Fitting a nanobody to a Pseudomonas RelE/ParE family toxin

How does a binder cover exposed hydrocarbon without stranding the charges that lie beside it? That is the problem posed by this site on a Pseudomonas type II toxin-antitoxin system toxin of the RelE/ParE family. The surface is mostly helical, with some strand, and mixes leucines and isoleucines with acidic and basic side chains. Burying the greasy parts is generally favorable, while burying a charge is costly unless it gains a partner.

The target sequence is: MRTIALTEKARSDLLSIHEYYVANAGPKVAAGIILHLLEKLDPLTIFSSMGRPALRPGVRELVFVRYPFLALYRINDQEIQVIRIRHQRNA

The starting binder, a nanobody of 117 residues, is: DVQLVESGGGVVQPGGSLRLSCVASGYSFLSMPMGWYRQAPGKEREKVAHIIPVVFTDYADSAKGRFTISRDESKNTVYLQMNSLRPEDTAAYYCRADSRRRKRTYWGQGTLVTVSS

Backbone model:
């Protein structure tokens, strides 16, 4: 089982999402949304390939169902590294 | 099951510093709110610091400006950096974690901090 970590960019992305939801739904709801997104990342420690290949080689993406975001991540020997949390792109 | 193991307690002089560590064993705790509590002899256990991942830290008034809670998700570890320690900080310090998925609260066994001249 690998550990999971967030890059500084991924943390900044989550903080921006949090600020948006504080303004639009209040701080309690906003914190719950961030915790929900993080909960959906936890299974990557066991099922590292459950996302899909991203455009950049060596990067995968996990698409969140309830909110319009995706996570970009890499799989290393010891670690799942979450690189970004972005708003879903239009195909 | 989830287990929490605290370390880093000890005896220090007033004005000294200690860093407490809490290592969580088991699954990743990326999403898990965590905190530090303390209990002095004959007193109730009280919150010292609490961290909700990414978005929020909170401190008891007695800890503000002196203590800093932080996380290292890659090590499943939460830290409490304690500076400018005072005799009234003497207590057993306990790590707490809250699992939203399991709807459970977990406690460590504690680490003793003694501040005396």
């Amino acid at each position: 089982m690998r550990t999971i970590a967030l890059t500084e960019k991924a943390r900044s992305d989550l903080l921006s999402i949090h600020e948006y939801y504080v303004a639009n739904a209040g701080p309690k709801v906003a914190a719950g949304i961030i915790l929900h997104l993080l909960e959906k990342l936890d299974p990557l420690t066991i099922f590292s390939s459950m996302g899909r290949p991203a455009l950049r080689p060596g990067v995968r993406e996990l698409v969140f169902v309830r909110y319009p975001f995706l996570a970009l991540y890499r799989i290393n020997d010891q670690e799942i590294q979450v690189i970004r949390i972005r708003h879903q792109r239009n195909a | 099951d989830v287990q929490l193991v605290e370390s880093g307690g000890g005896v220090v002089q007033p004005g000294g510093s200690l860093r407490l560590s809490c290592v969580a064993s088991g699954y990743s705790f990326l999403s898990m709110p965590m905190g530090w509590y303390r209990q002095a002899p004959g007193k109730e256990r009280e919150k010292v610091a609490h961290i909700i991942p990414v978005v929020f830290t909170d401190y008891a008034d007695s800890a503000k400006g002196r203590f800093t809670i932080s996380r290292d998700e890659s090590k499943n570890t939460v830290y409490l950096q304690m500076n400018s320690l005072r005799p009234e900080d003497t207590a057993a310090y306990y790590c707490r974690a809250d699992s939203r998925r399991r709807k459970r609260t977990y406690w460590g066994q504690g680490t003793l901090v003694t501040v005396s001249s």

All structures here are computed, and every statement about binding is judged from those models rather than measured. Residues are numbered sequentially along each chain, not by an antibody numbering scheme.

At the start, the binder's CDR1 loop lies against the target around L38 and D42, CDR2 covers the stretch around L14, H18, I34 and L35, and CDR3 reaches E39. Framework residue E73 of the binder pairs with the target's R11. Each mutant is made from the best design so far, called the working design, and compared with it.

Would the V55->T mutant bind the target better or worse than the working design? Prediction: neither; about the same. The binder's V55, in CDR2, rests against the target's H18 and I34, and threonine keeps both contacts. It has nearly the shape of valine, with a hydroxyl in place of one methyl, so this spot appears to tolerate some polarity. With nothing gained, valine stays.

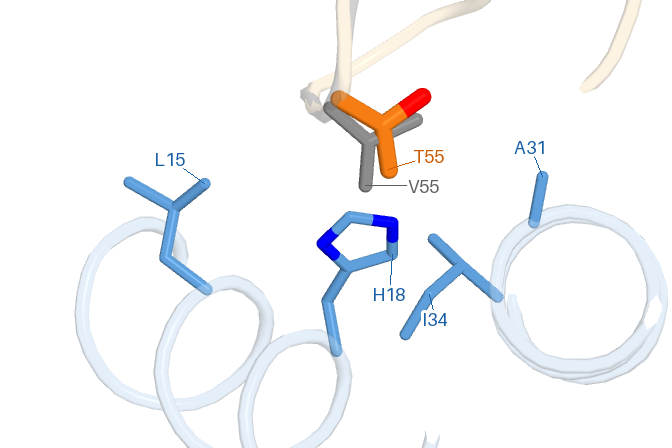
V55->T near the target's L15, H18, A31 and I34, with the old side chain in gray, the new one in orange and the target's residues in blue. Only one of the repeated predictions is pictured each time, with dashes for its possible hydrogen bonds; some don't hold up in repeat predictions, and the text doesn't count them.

Does R100->Y reduce the binder's affinity for the target? Prediction: yes, affinity seems to decrease. In CDR3, R100 lies along the target's L35 and E39 and forms a salt bridge with E39. Arginine suits such a mixed patch, offering a hydrocarbon stem to the leucine and a positive tip to the glutamate. With tyrosine, the model cannot place the binder reliably. Loss of the charge pair is a plausible cause, and arginine is retained.

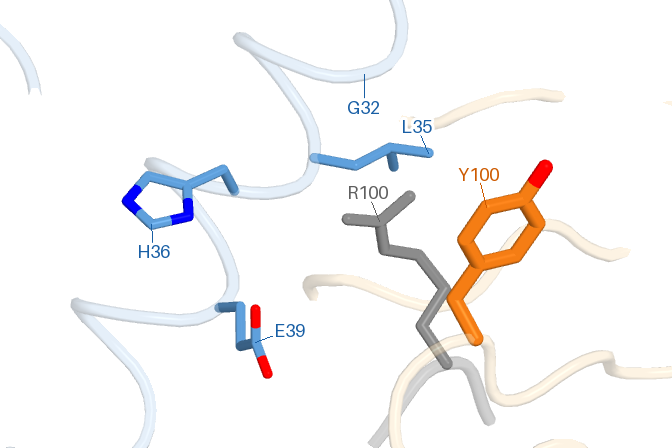
R100->Y beside the target's G32, L35, H36 and E39.

Relative to the working design, is the G26->L mutant a tighter or a looser binder? Prediction: neither; affinity is about level. The binder's G26, in CDR1, only grazes the target's M1, and leucine does no more. Added hydrocarbon presumably earns little when it finds so little surface to cover. The replacement is not kept.

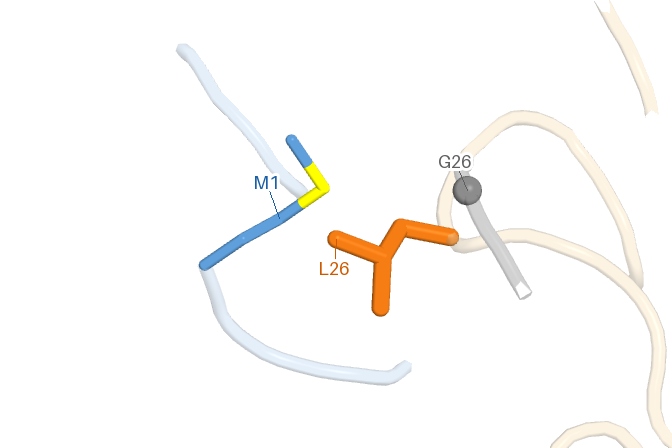
G26->L beside the target's M1.

Would S31->L hurt the binder's grip on the target? Prediction: yes, it would weaken binding. This CDR1 serine sits against the target's L38 and E39 and hydrogen bonds to D42. Leucine might seem a good match for the target's L38, but it is bulkier and its side chain has nothing to offer an aspartate. The mutant has no dependable modelled position on the target, so crowding and a lost hydrogen bond are both possible explanations. Serine remains.

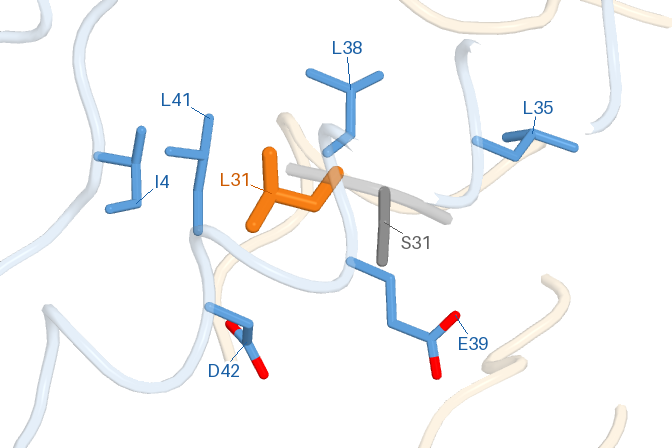
S31->L among the target's L35, L38, E39, L41 and D42.

What follows for target engagement if P33->A is combined with R100->Y? Prediction: probably much weaker engagement. The binder's P33, in CDR1, just brushes the target's L35, while R100 supplies the salt bridge to the target's E39. Again no trustworthy complex emerges. The drop is larger than with R100->Y alone, suggesting that alanine adds a penalty in this setting, though the proline's faint contact hardly explains it. Both replacements are dropped.

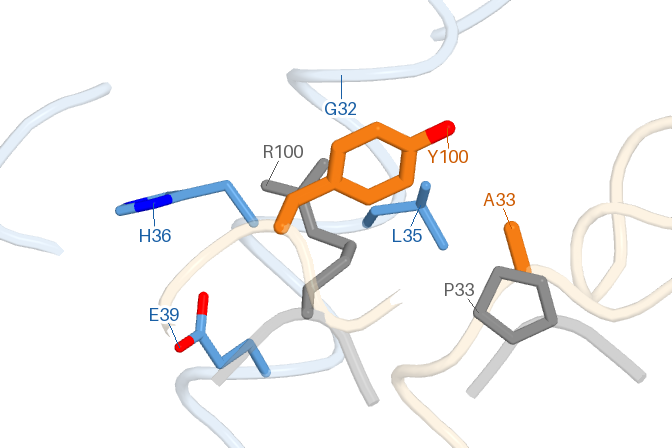
R100->Y and P33->A, with the target's G32, L35, H36 and E39.

Would a mutant carrying Y27->D and L30->F bind better or worse than the working design? Prediction: neither; about the same. Both positions are in CDR1. The binder's Y27 leans on the target's I46, whereas aspartate finds no lasting partner. Phenylalanine at 30 occupies the same hydrophobic patch as leucine, formed by the target's I4, L6, L38 and L41. Elsewhere, the binder's P53 loses touch with the target's L35. The patch seems able to take an aromatic ring, although a gain from one replacement could be hiding a loss from the other. Neither is adopted.

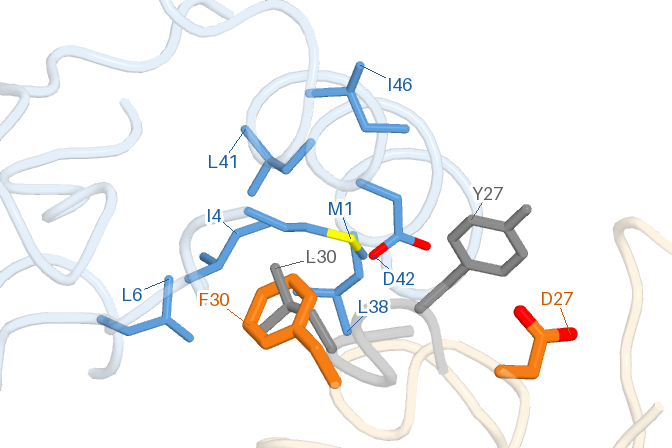
L30->F and Y27->D, with the target's I4, L6, L38, L41, D42 and I46.

Does S31->N reduce the binder's affinity? Prediction: yes, affinity seems to decrease. Unlike leucine, asparagine can donate a hydrogen bond, so in principle it could replace the CDR1 serine as a partner for the target's D42. Yet this mutant also fails to settle into a reliable complex. Since a greasy and a polar replacement both fare worse, the space beside the target's L38, E39 and D42 probably calls for serine's small size or its exact bonding geometry. Serine stays.

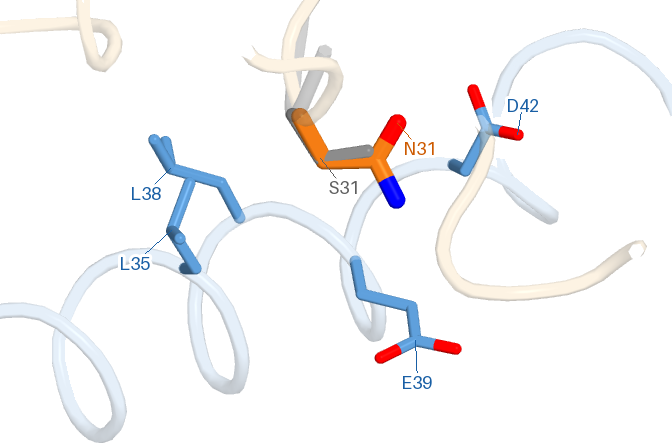
S31->N beside the target's L35, L38, E39 and D42.

Is the mutant with S28->L and P33->L a tighter or a looser binder than the working design? Prediction: neither; affinity is roughly unchanged. In CDR1, S28 gives up its hydrogen bond to the target's D42 and P33 its light touch on the target's L35, and neither leucine makes a persistent contact. The binder's F29 now meets the target's D42, while its L30 and P53 lose the target's L41 and L35, respectively. The serine's hydrogen bond thus looks dispensable, or at least replaceable by other contacts. The working design is unchanged.

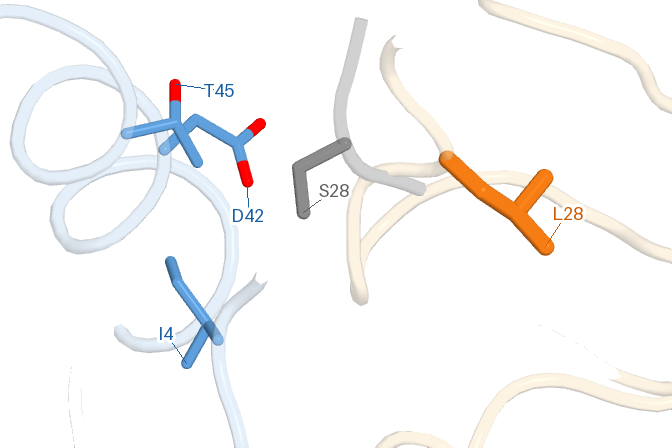
S28->L near the target's I4, D42 and T45.

Would I52->V hurt the binder's grip on the target? Prediction: no, it would improve it. This CDR2 residue contacts the target's L35 as either isoleucine or valine, and in the mutant the binder's nearby V54 also reaches the target's I34. Trimming one carbon may let the loop settle a little differently against the helix, though so small a change in contacts is thin evidence for a mechanism. This mutant becomes the working design.

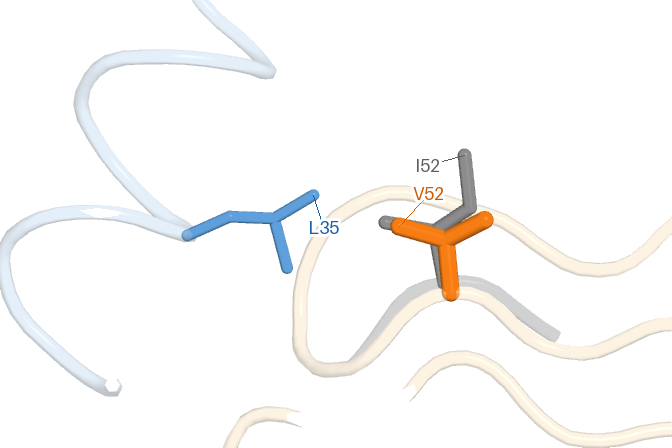
I52->V beside the target's L35.

How do S28->G and P33->T together affect target engagement? Prediction: probably much stronger engagement. Glycine at 28 trades the hydrogen bond with the target's D42 for a glancing contact. At 33, proline has no consistent contact in the working design, while threonine rests against the target's L35. The binder's P53 also gains the target's L38. Glycine permits more backbone shapes and removing proline lifts a constraint, so CDR1 may fit the helix more comfortably. Neither replacement is tested alone, so the credit belongs to the pair, and both are carried forward.

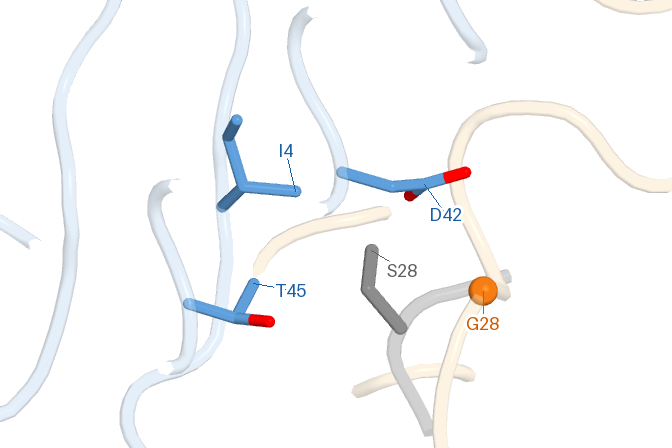
S28->G near the target's I4, D42 and T45.

Would the R101->A mutant bind better or worse than the working design? Prediction: better. One might expect this CDR3 arginine to pair with the target's E39, but it only skims that residue, whereas alanine sits against it. The binder's E73 also picks up a contact with the target's A5. With the binder's R100 next door to serve the glutamate, a second long, charged side chain may merely hinder close approach. Alanine joins the working design.

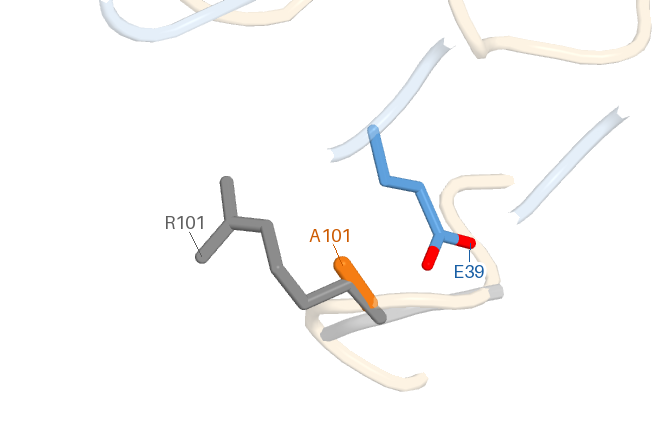
R101->A beside the target's E39.

Do K103->G and R104->A reduce the binder's affinity? Prediction: no, affinity seems steady. These CDR3 positions have no sustained contact with the target before or after replacement. Removing positive charge from this loop is evidently not a general route to improvement, and its effect probably depends on where the residue sits. The lysine and arginine remain.

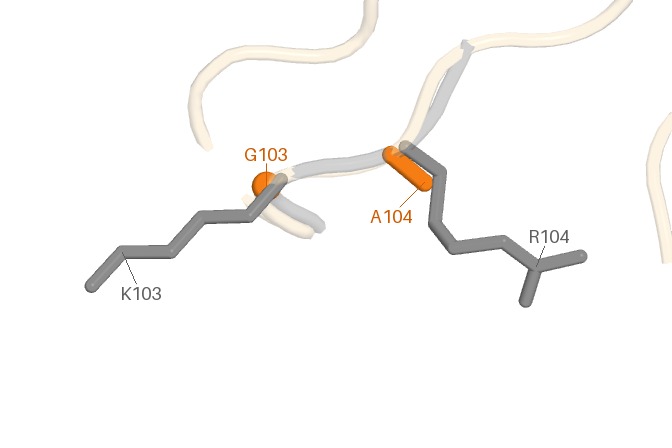
K103->G and R104->A, with no target residue close enough to be drawn.

Is the V52->I mutant, which restores the original CDR2 residue, a tighter or a looser binder than the working design? Prediction: neither; affinity is about equal. Both side chains lie against the target's L35. The earlier advantage of valine does not reappear now that the binder's positions 28, 33 and 101 have changed, which suggests that it depends on the surrounding sequence. Valine is kept, since reverting brings no gain.

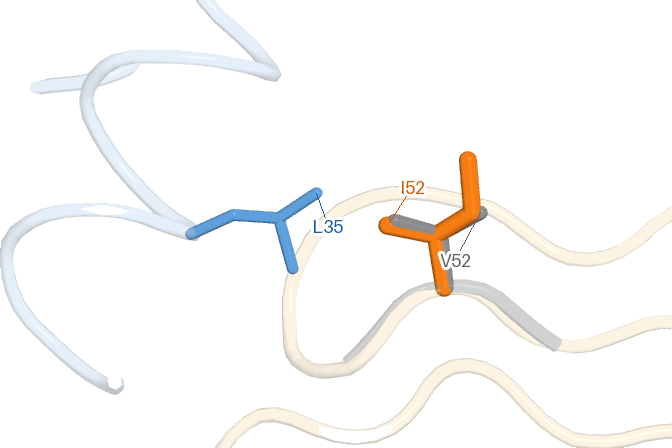
V52->I beside the target's L35.

Would G26->Y together with V55->M hurt the binder's grip? Prediction: yes, it would weaken binding. In CDR1, tyrosine loses even the glycine's slight contact with the target's M1. In CDR2, methionine keeps the target's H18, A31 and I34, which valine now touches, and extends to L35. The binder's R100 gains packing against the target's E39, but its V52, V54 and E73 lose their contacts with the target's L35, I34 and A5, respectively. The longer methionine may displace its neighbors, although the tyrosine could also be responsible. Neither replacement is kept.

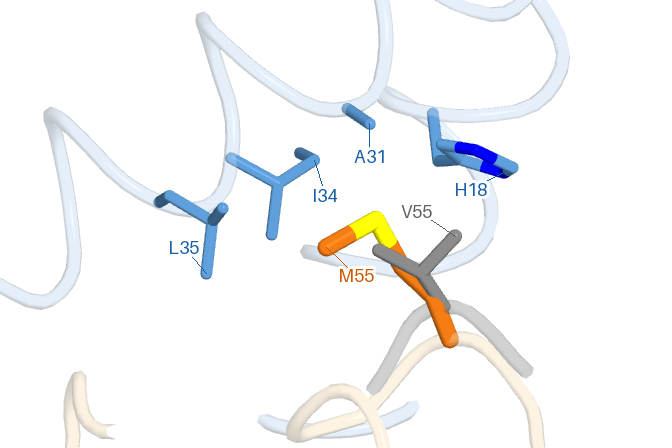
V55->M among the target's H18, A31, I34 and L35.

What does D58->E do to target engagement? Prediction: probably no change. This CDR2 aspartate stays clear of the target, and so does glutamate, which carries the same charge on a chain one carbon longer. The extra reach apparently finds no partner, and aspartate stays.

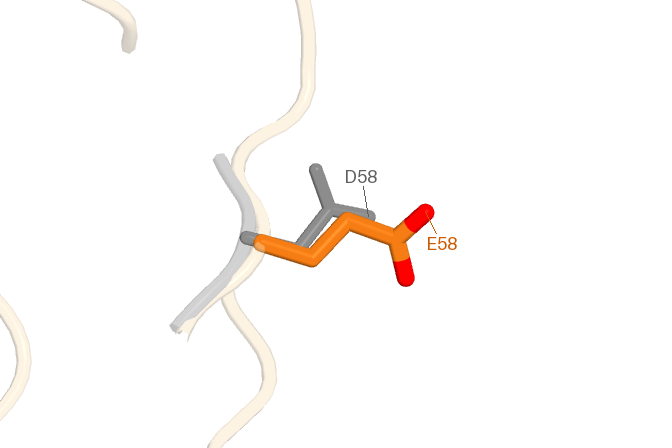
D58->E, with no target residue near enough to be drawn.

Would the L30->K mutant bind better or worse than the working design? Prediction: far worse. In CDR1, L30 nestles among the target's I4, L6, L38 and L41, and its backbone now hydrogen bonds to the target's D42. With lysine, the model finds no convincing arrangement of the complex. Phenylalanine is accommodated here in an earlier mutant, so the likely trouble is a charge forced into a hydrophobic patch. Leucine is retained.

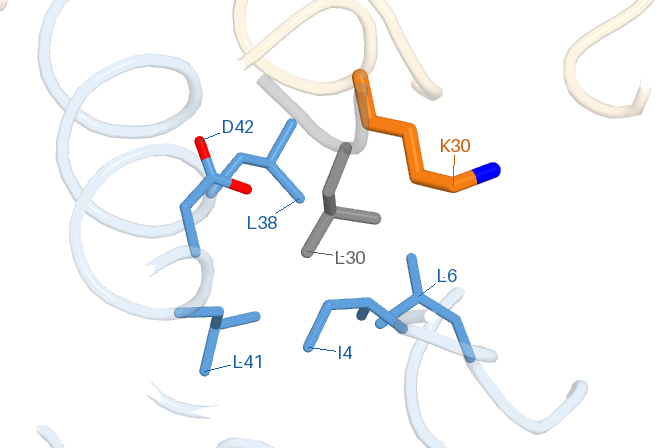
L30->K among the target's I4, L6, L38, L41 and D42.

The best design overall carries S28->G, P33->T, I52->V and R101->A. It is predicted to bind far better than the starting nanobody, and its interface is modelled with confidence.

Its sequence is: DVQLVESGGGVVQPGGSLRLSCVASGYGFLSMTMGWYRQAPGKEREKVAHIVPVVFTDYADSAKGRFTISRDESKNTVYLQMNSLRPEDTAAYYCRADSRARKRTYWGQGTLVTVSS

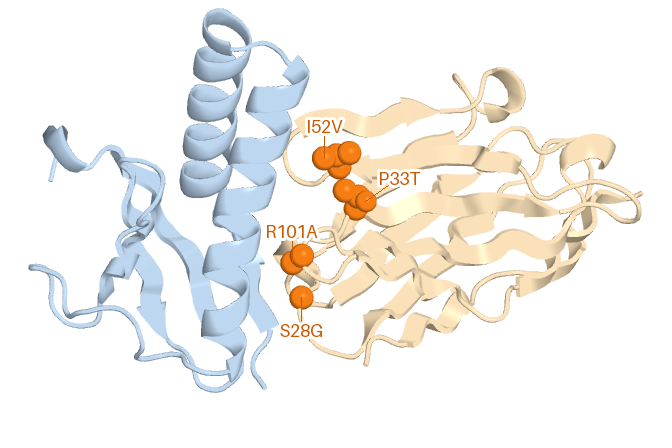
The whole final complex, with the target in pale blue, the binder in pale orange and the side chains that differ from the start as orange spheres.

What, then, does this target want from a binder? The predictions favor a hydrophobic side chain at binder position 30 for the target's I4, L6, L38 and L41, and a small serine at 31, which bonds to the target's D42 through both side chain and backbone. They favor arginine at 100, which covers the target's L35, pairs with E39 and, in the final model, hydrogen bonds to the backbone of G32.

Around these anchors, the models favor compact residues. The binder's T33, V52 and P53 gather on the target's L35, with T33 favored in company with G28, and A101 fits against the target's E39. The binder's V54 and V55 cover the target's L14, L15, H18, A31 and I34. Its Y27 lies on the target's D42, P43 and I46, and its E73 pairs with the target's R11, though neither is tested alone.

The predictions argue against lysine at binder position 30, larger side chains at 31, tyrosine at 100, and enlarging 26 and 55 together. They show little to gain from the changes tried at 58, 103 and 104, which stay away from the target.